How does a binder hold on to a patch of greasy helical side chains interspersed with polar and charged ones? That is the problem posed by this site on the DNA primase/polymerase bifunctional N-terminal domain-containing protein of Streptomyces sp. NHF165. The structures and outcomes here are all predictions, with no measured affinities behind them.

The target: MLPTVLSMVLPVPVTASPPALSAGACWLAYSTATPIAVVHAWIRHGVAEVRVPESWAVAEADLVESLHALPLLARARREGPVLIHPESQRAWWLVPASAGHHLADLRRVNVRECGATLLCPAPASYGRGRLWLENPDGSGRLTDPVALGAALSGRLRLPARSAAEGSRA

The starting nanobody: QVQLQESGGGLVQPGGSLRLSCAASGDISSFRVSGWYRQSPGKQRELVATIFRGGAKYHVYSVKGRFTISRENAKNAWYLQMNSLKPEDTGVYYCHAINRNFRDSWGQGTQVTVSS

The binder's CDR2 sets F52 and Y58 against the target's L63, P86 and their neighbours. In CDR3, I98 and F102 meet the target's P71 and A74, while framework Y37 and L47 meet its H68 and V64. Binder R32 and D104 form salt bridges with target E134 and R75. Each trial makes swaps in the baseline, the best binder so far.

If Y58F were made, would binding suffer? No, it is predicted to hold about steady. The ring still covers the target's L63, V64, P86 and Q89, so the lost hydrogen bond to Q89 seems dispensable. The baseline keeps tyrosine.

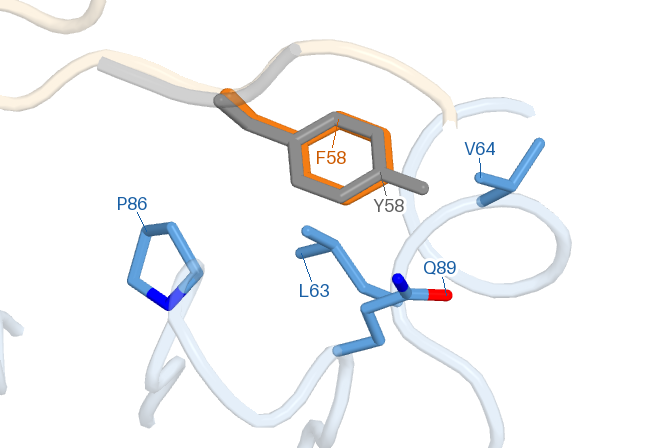
Y58F, with the old side chain gray, the new one orange, and target L63, V64, P86 and Q89 blue. Throughout, dashed lines are the polar contacts of just the one model drawn; the discussion ignores those that don't recur across predictions.

Does Y58N/R103D help or hurt? It hurts predicted binding badly. Asparagine still hydrogen-bonds to the target's Q89 but leaves its V64 and P86, and the binder shifts. Binder position 103 makes no lasting contact either way, so the missing ring is the likelier cause.

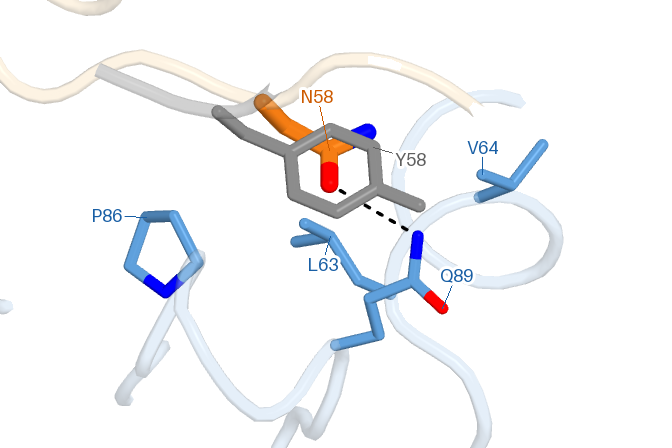
Y58N beside target L63, V64, P86 and Q89.

Is V33I/F52I predicted to be the better binder? No, it is far worse. F52 had rested on the target's L63, L67, I84 and P86, while V33 only grazed its L67 and L133. The variant cannot be placed reliably, so the blame stays unassigned.

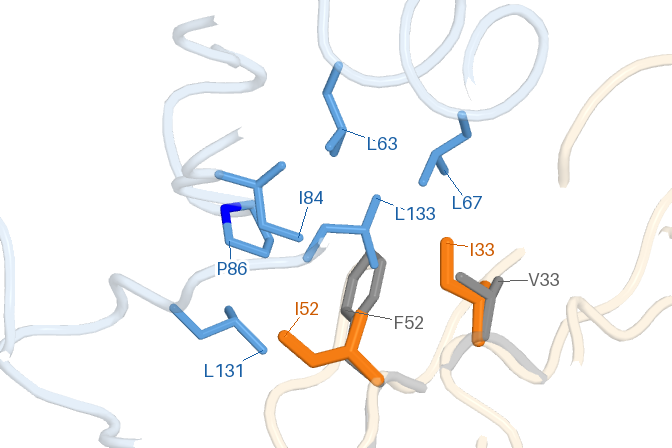
V33I/F52I laid onto the baseline pose, near target L63, L67, I84, P86 and L133.

Could G54V cost the binder some of its grip? No, the modelled grip tightens. Where glycine made no steady contact, valine lies against the target's Y126 and L131, and binder F52 now reaches L131 too. Burying this hydrophobic surface probably explains the gain, and G54V enters the baseline.

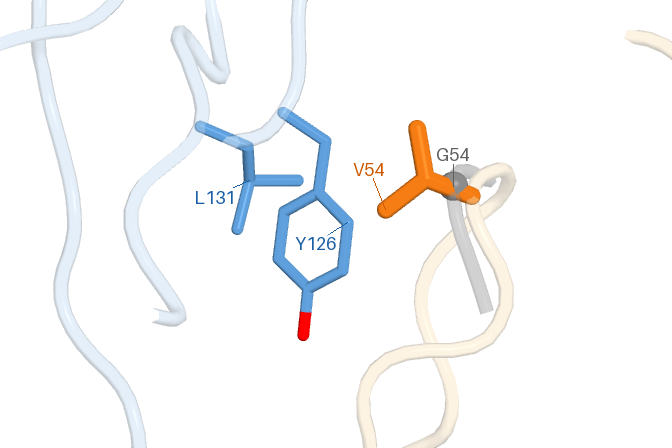
G54V beside target Y126 and L131.

Would binding suffer with A56F? Yes, it is predicted to. Alanine touched only the target's Y126, and phenylalanine adds G129, R130 and L131. But the binder moves and its F52 loses L131, suggesting that the ring fits only by disturbing its neighbours.

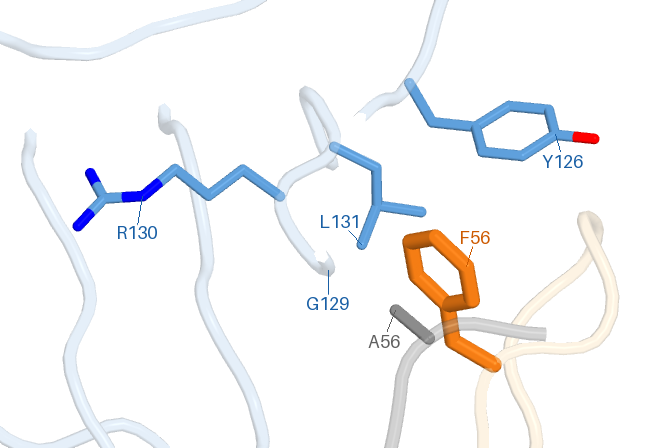
A56F beside target Y126, G129, R130 and L131.

Does R32Y/F52G help or hurt? It hurts greatly in the prediction, leaving no trustworthy pose. The swaps remove both the arginine that bonded to the target's E134 and L133 backbone and the ring that lay on its L67, I84, P86 and L131. Either loss could be responsible.

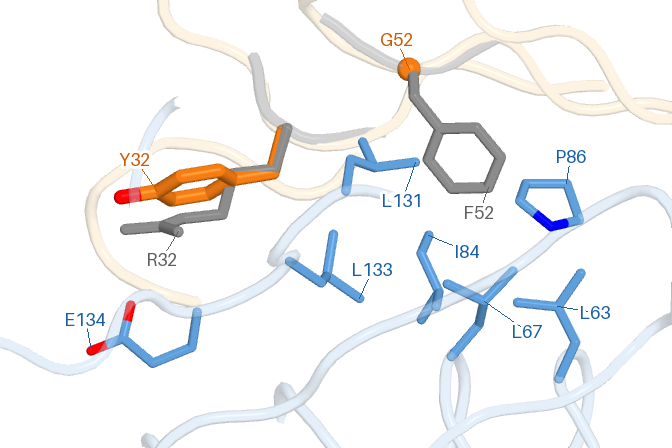
R32Y/F52G laid onto the baseline pose, near target L67, I84, P86, L133 and E134.

Is F52W expected to bind better? No, much worse. Tryptophan keeps phenylalanine's partners and adds the target's L63 and L133, yet the pose changes. The double ring is probably too bulky here: touching more residues need not mean fitting them well.

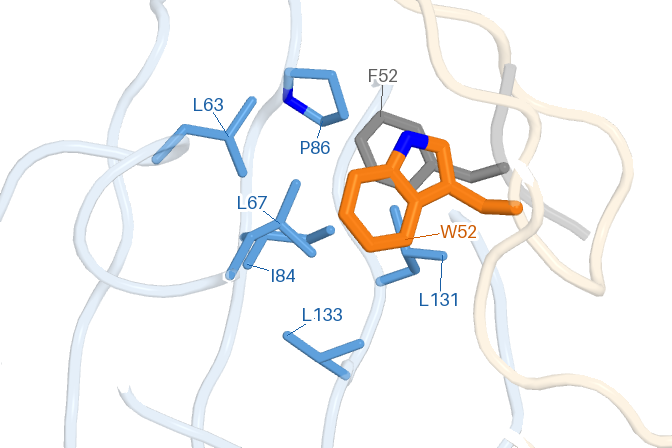
F52W among target L63, L67, I84, P86, L131 and L133.

Could N101R loosen the grip? No, the predicted grip stays much as before. Neither side chain at this CDR3 position engages the target steadily, so the new charge appears to lack a partner. The swap is not kept.

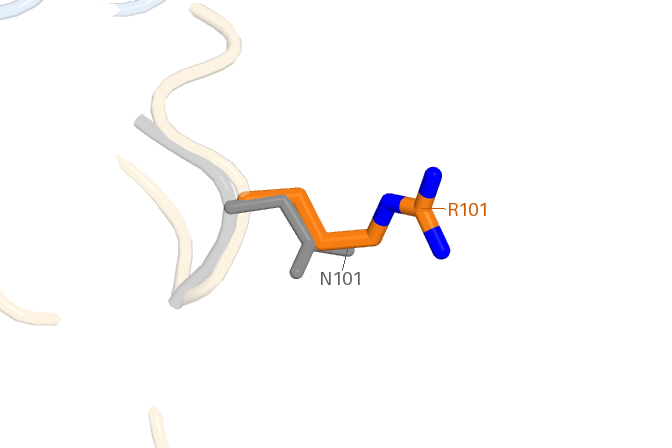
N101R, with no target residue close enough to draw.

If Y58A were made, would binding suffer? Yes, predicted binding falls sharply. Alanine retains the target's P86 but gives up L63, V64 and Q89, and the binder resettles. Since removing only the hydroxyl was harmless, the ring appears to be what matters.

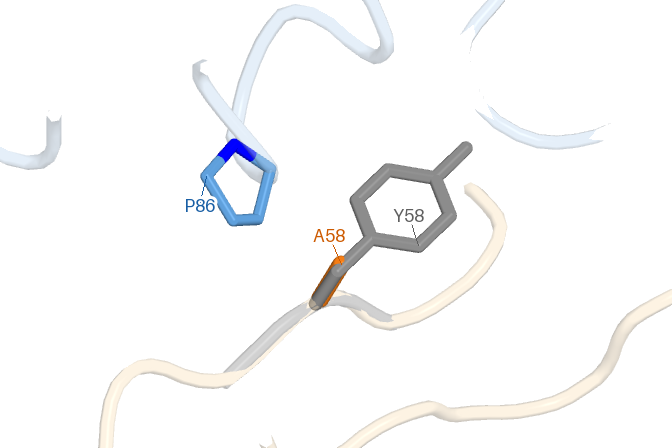
Y58A beside target P86, with the old binder laid onto the new pose.

Does V33I/Y58R help or hurt? It is predicted to hurt severely. No dependable pose emerges, so there are no new contacts to read. A charge may sit poorly where tyrosine covered the target's L63 and V64, though V33I could contribute.

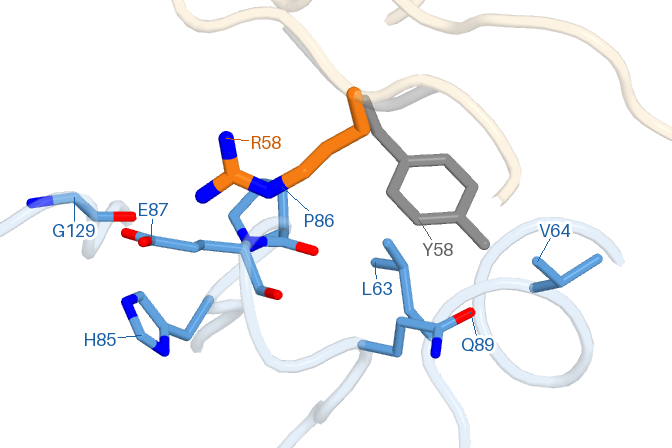
Y58R laid onto the baseline pose, near target L63, V64, P86, E87 and Q89.

Is Y58I/F102Y predicted to be the better binder? No, it is worse. Y102 keeps its packing and adds a hydrogen bond to the target's E134, but I58 lets go of target V64 and Q89. That lost coverage plausibly outweighs the new bond.

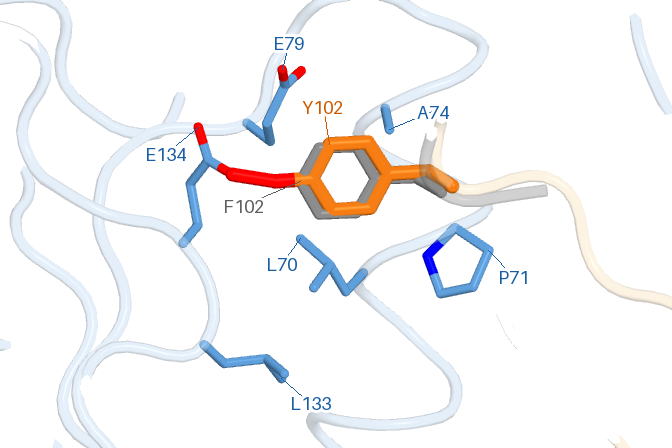
F102Y near target L70, A74 and E134.

Could R32K/Y58F cost some grip? No, the computed grip tightens, and both swaps join the baseline. The contacts do not explain why: K32 in CDR1 loses arginine's bonds to the target's L133 and E134, while F58 keeps its packing without the hydrogen bond to target Q89. Y58F was neutral earlier, which hints at lysine, but R32K is untested alone.

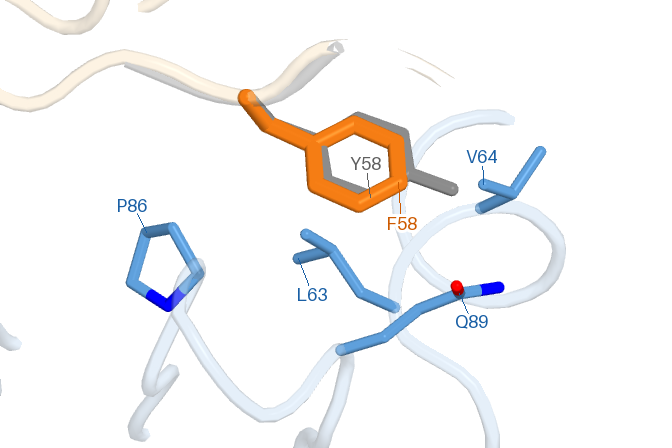
Y58F beside target L63, V64, P86 and Q89, with the old binder laid onto the new pose.

Would binding suffer with V33I/F102G? No, it is expected to stay about level. Glycine gives up the ring's packing on the target's L70, A74 and E134, while I33 settles onto its L67 and L133. The binder shifts and its K32 pairs with target E134, so gains may offset losses. The baseline stands.

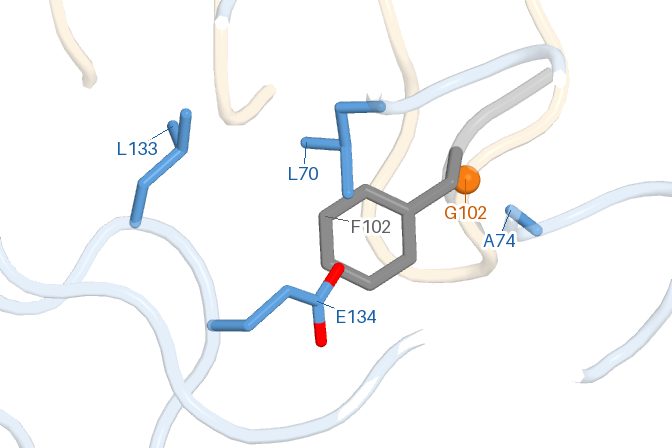
F102G near target L70, A74, L133 and E134.

Does F58W/I98M help or hurt? It helps predicted binding and becomes the baseline. W58 covers the same patch and restores a hydrogen bond to the target's Q89, while flexible M98 adds target L67 to the existing P71 contact. Binder K32 also gains a salt bridge to target E134. Either swap, or both, may deserve the credit.

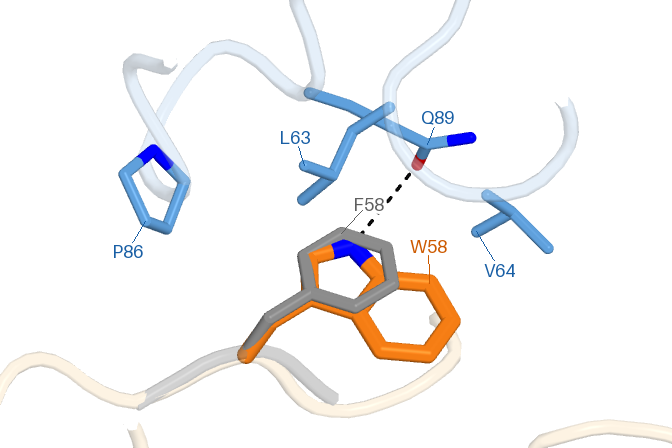
F58W beside target L63, V64, P86 and Q89.

Is F52Y/V54P predicted to bind better? No, comparably, so neither swap is kept. Y52 trades the target's L63 and L67 for L131, and proline meets target Y126 and L131 as valine did. Similar hydrophobic coverage may account for the tie.

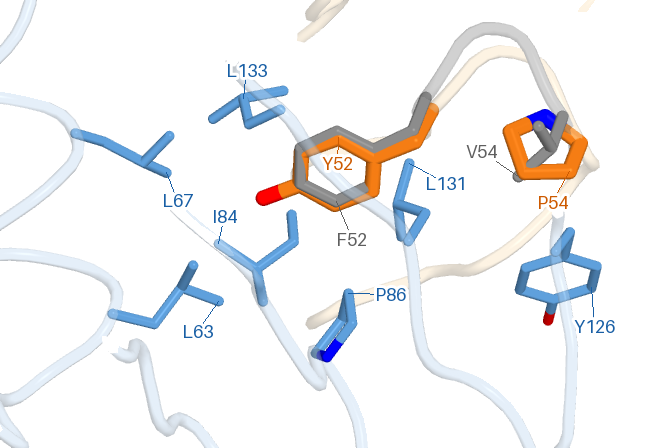
F52Y/V54P among target L63, L67, I84, P86, Y126, L131 and L133.

Could F52Y/F102L weaken the hold? No, the modelled hold is about the same, and the baseline stays. Y52 makes the same trade, and binder M98 loses target L67. Leucine keeps the target's L70 and A74 while exchanging L133 and E134 for E79, suggesting that binder position 102 needs no ring.

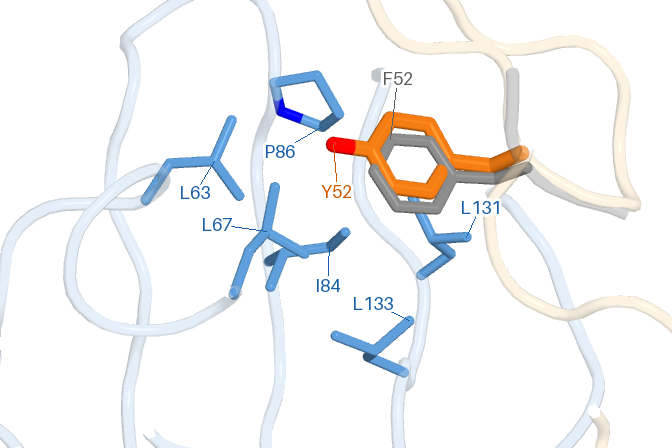
F52Y among target L63, L67, I84, P86, L131 and L133.

If D104T were made, would binding suffer? No, the prediction hardly changes, although the pose moves. In this baseline D104 already lacks its salt bridge to the target's R75, and threonine rests on target P71 as aspartate does. The charge seems optional, but the swap is not adopted.

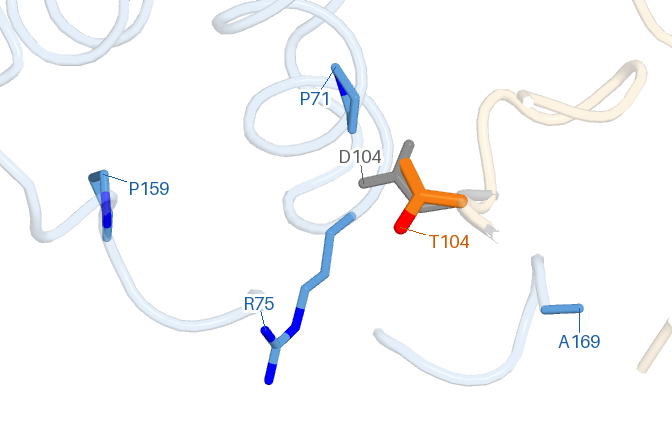
D104T near target P71, R75, P159 and A169.

The best design overall carries R32K/G54V/Y58W/I98M. It has a confidently modelled interface and is predicted to bind far better than the start.

Its sequence: QVQLQESGGGLVQPGGSLRLSCAASGDISSFKVSGWYRQSPGKQRELVATIFRVGAKWHVYSVKGRFTISRENAKNAWYLQMNSLKPEDTGVYYCHAMNRNFRDSWGQGTQVTVSS

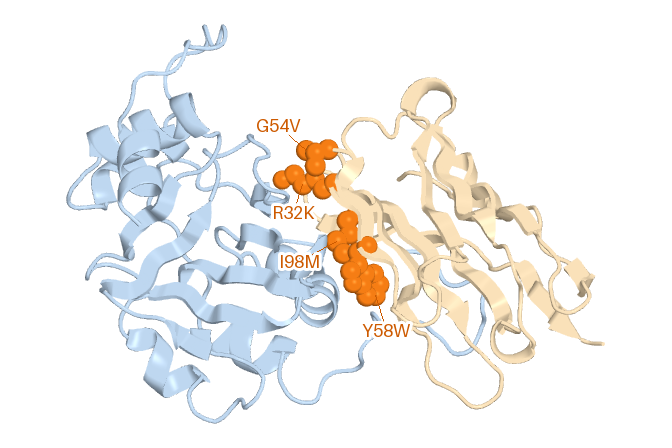
The final complex, with the target pale blue, the binder pale orange and the changed side chains as orange spheres.

For this target, the predictions favor a binder built around two aromatic rings in CDR2. Position 52 suits phenylalanine, with tyrosine tolerated, against the target's I84, P86 and nearby leucines. Position 58 suits a ring spanning the target's L63, V64, P86 and Q89, and has room for tryptophan. A compact hydrophobic side chain at binder position 54 adds a hold on target Y126 and L131.

Lysine at binder position 32 and methionine at 98 are also favored, though each is tested only alongside another swap, while 101, 102 and 104 appear more forgiving. The predictions argue against tryptophan at 52, phenylalanine at 56, and removing the ring from 58 or, on the evidence of paired swaps, from 52.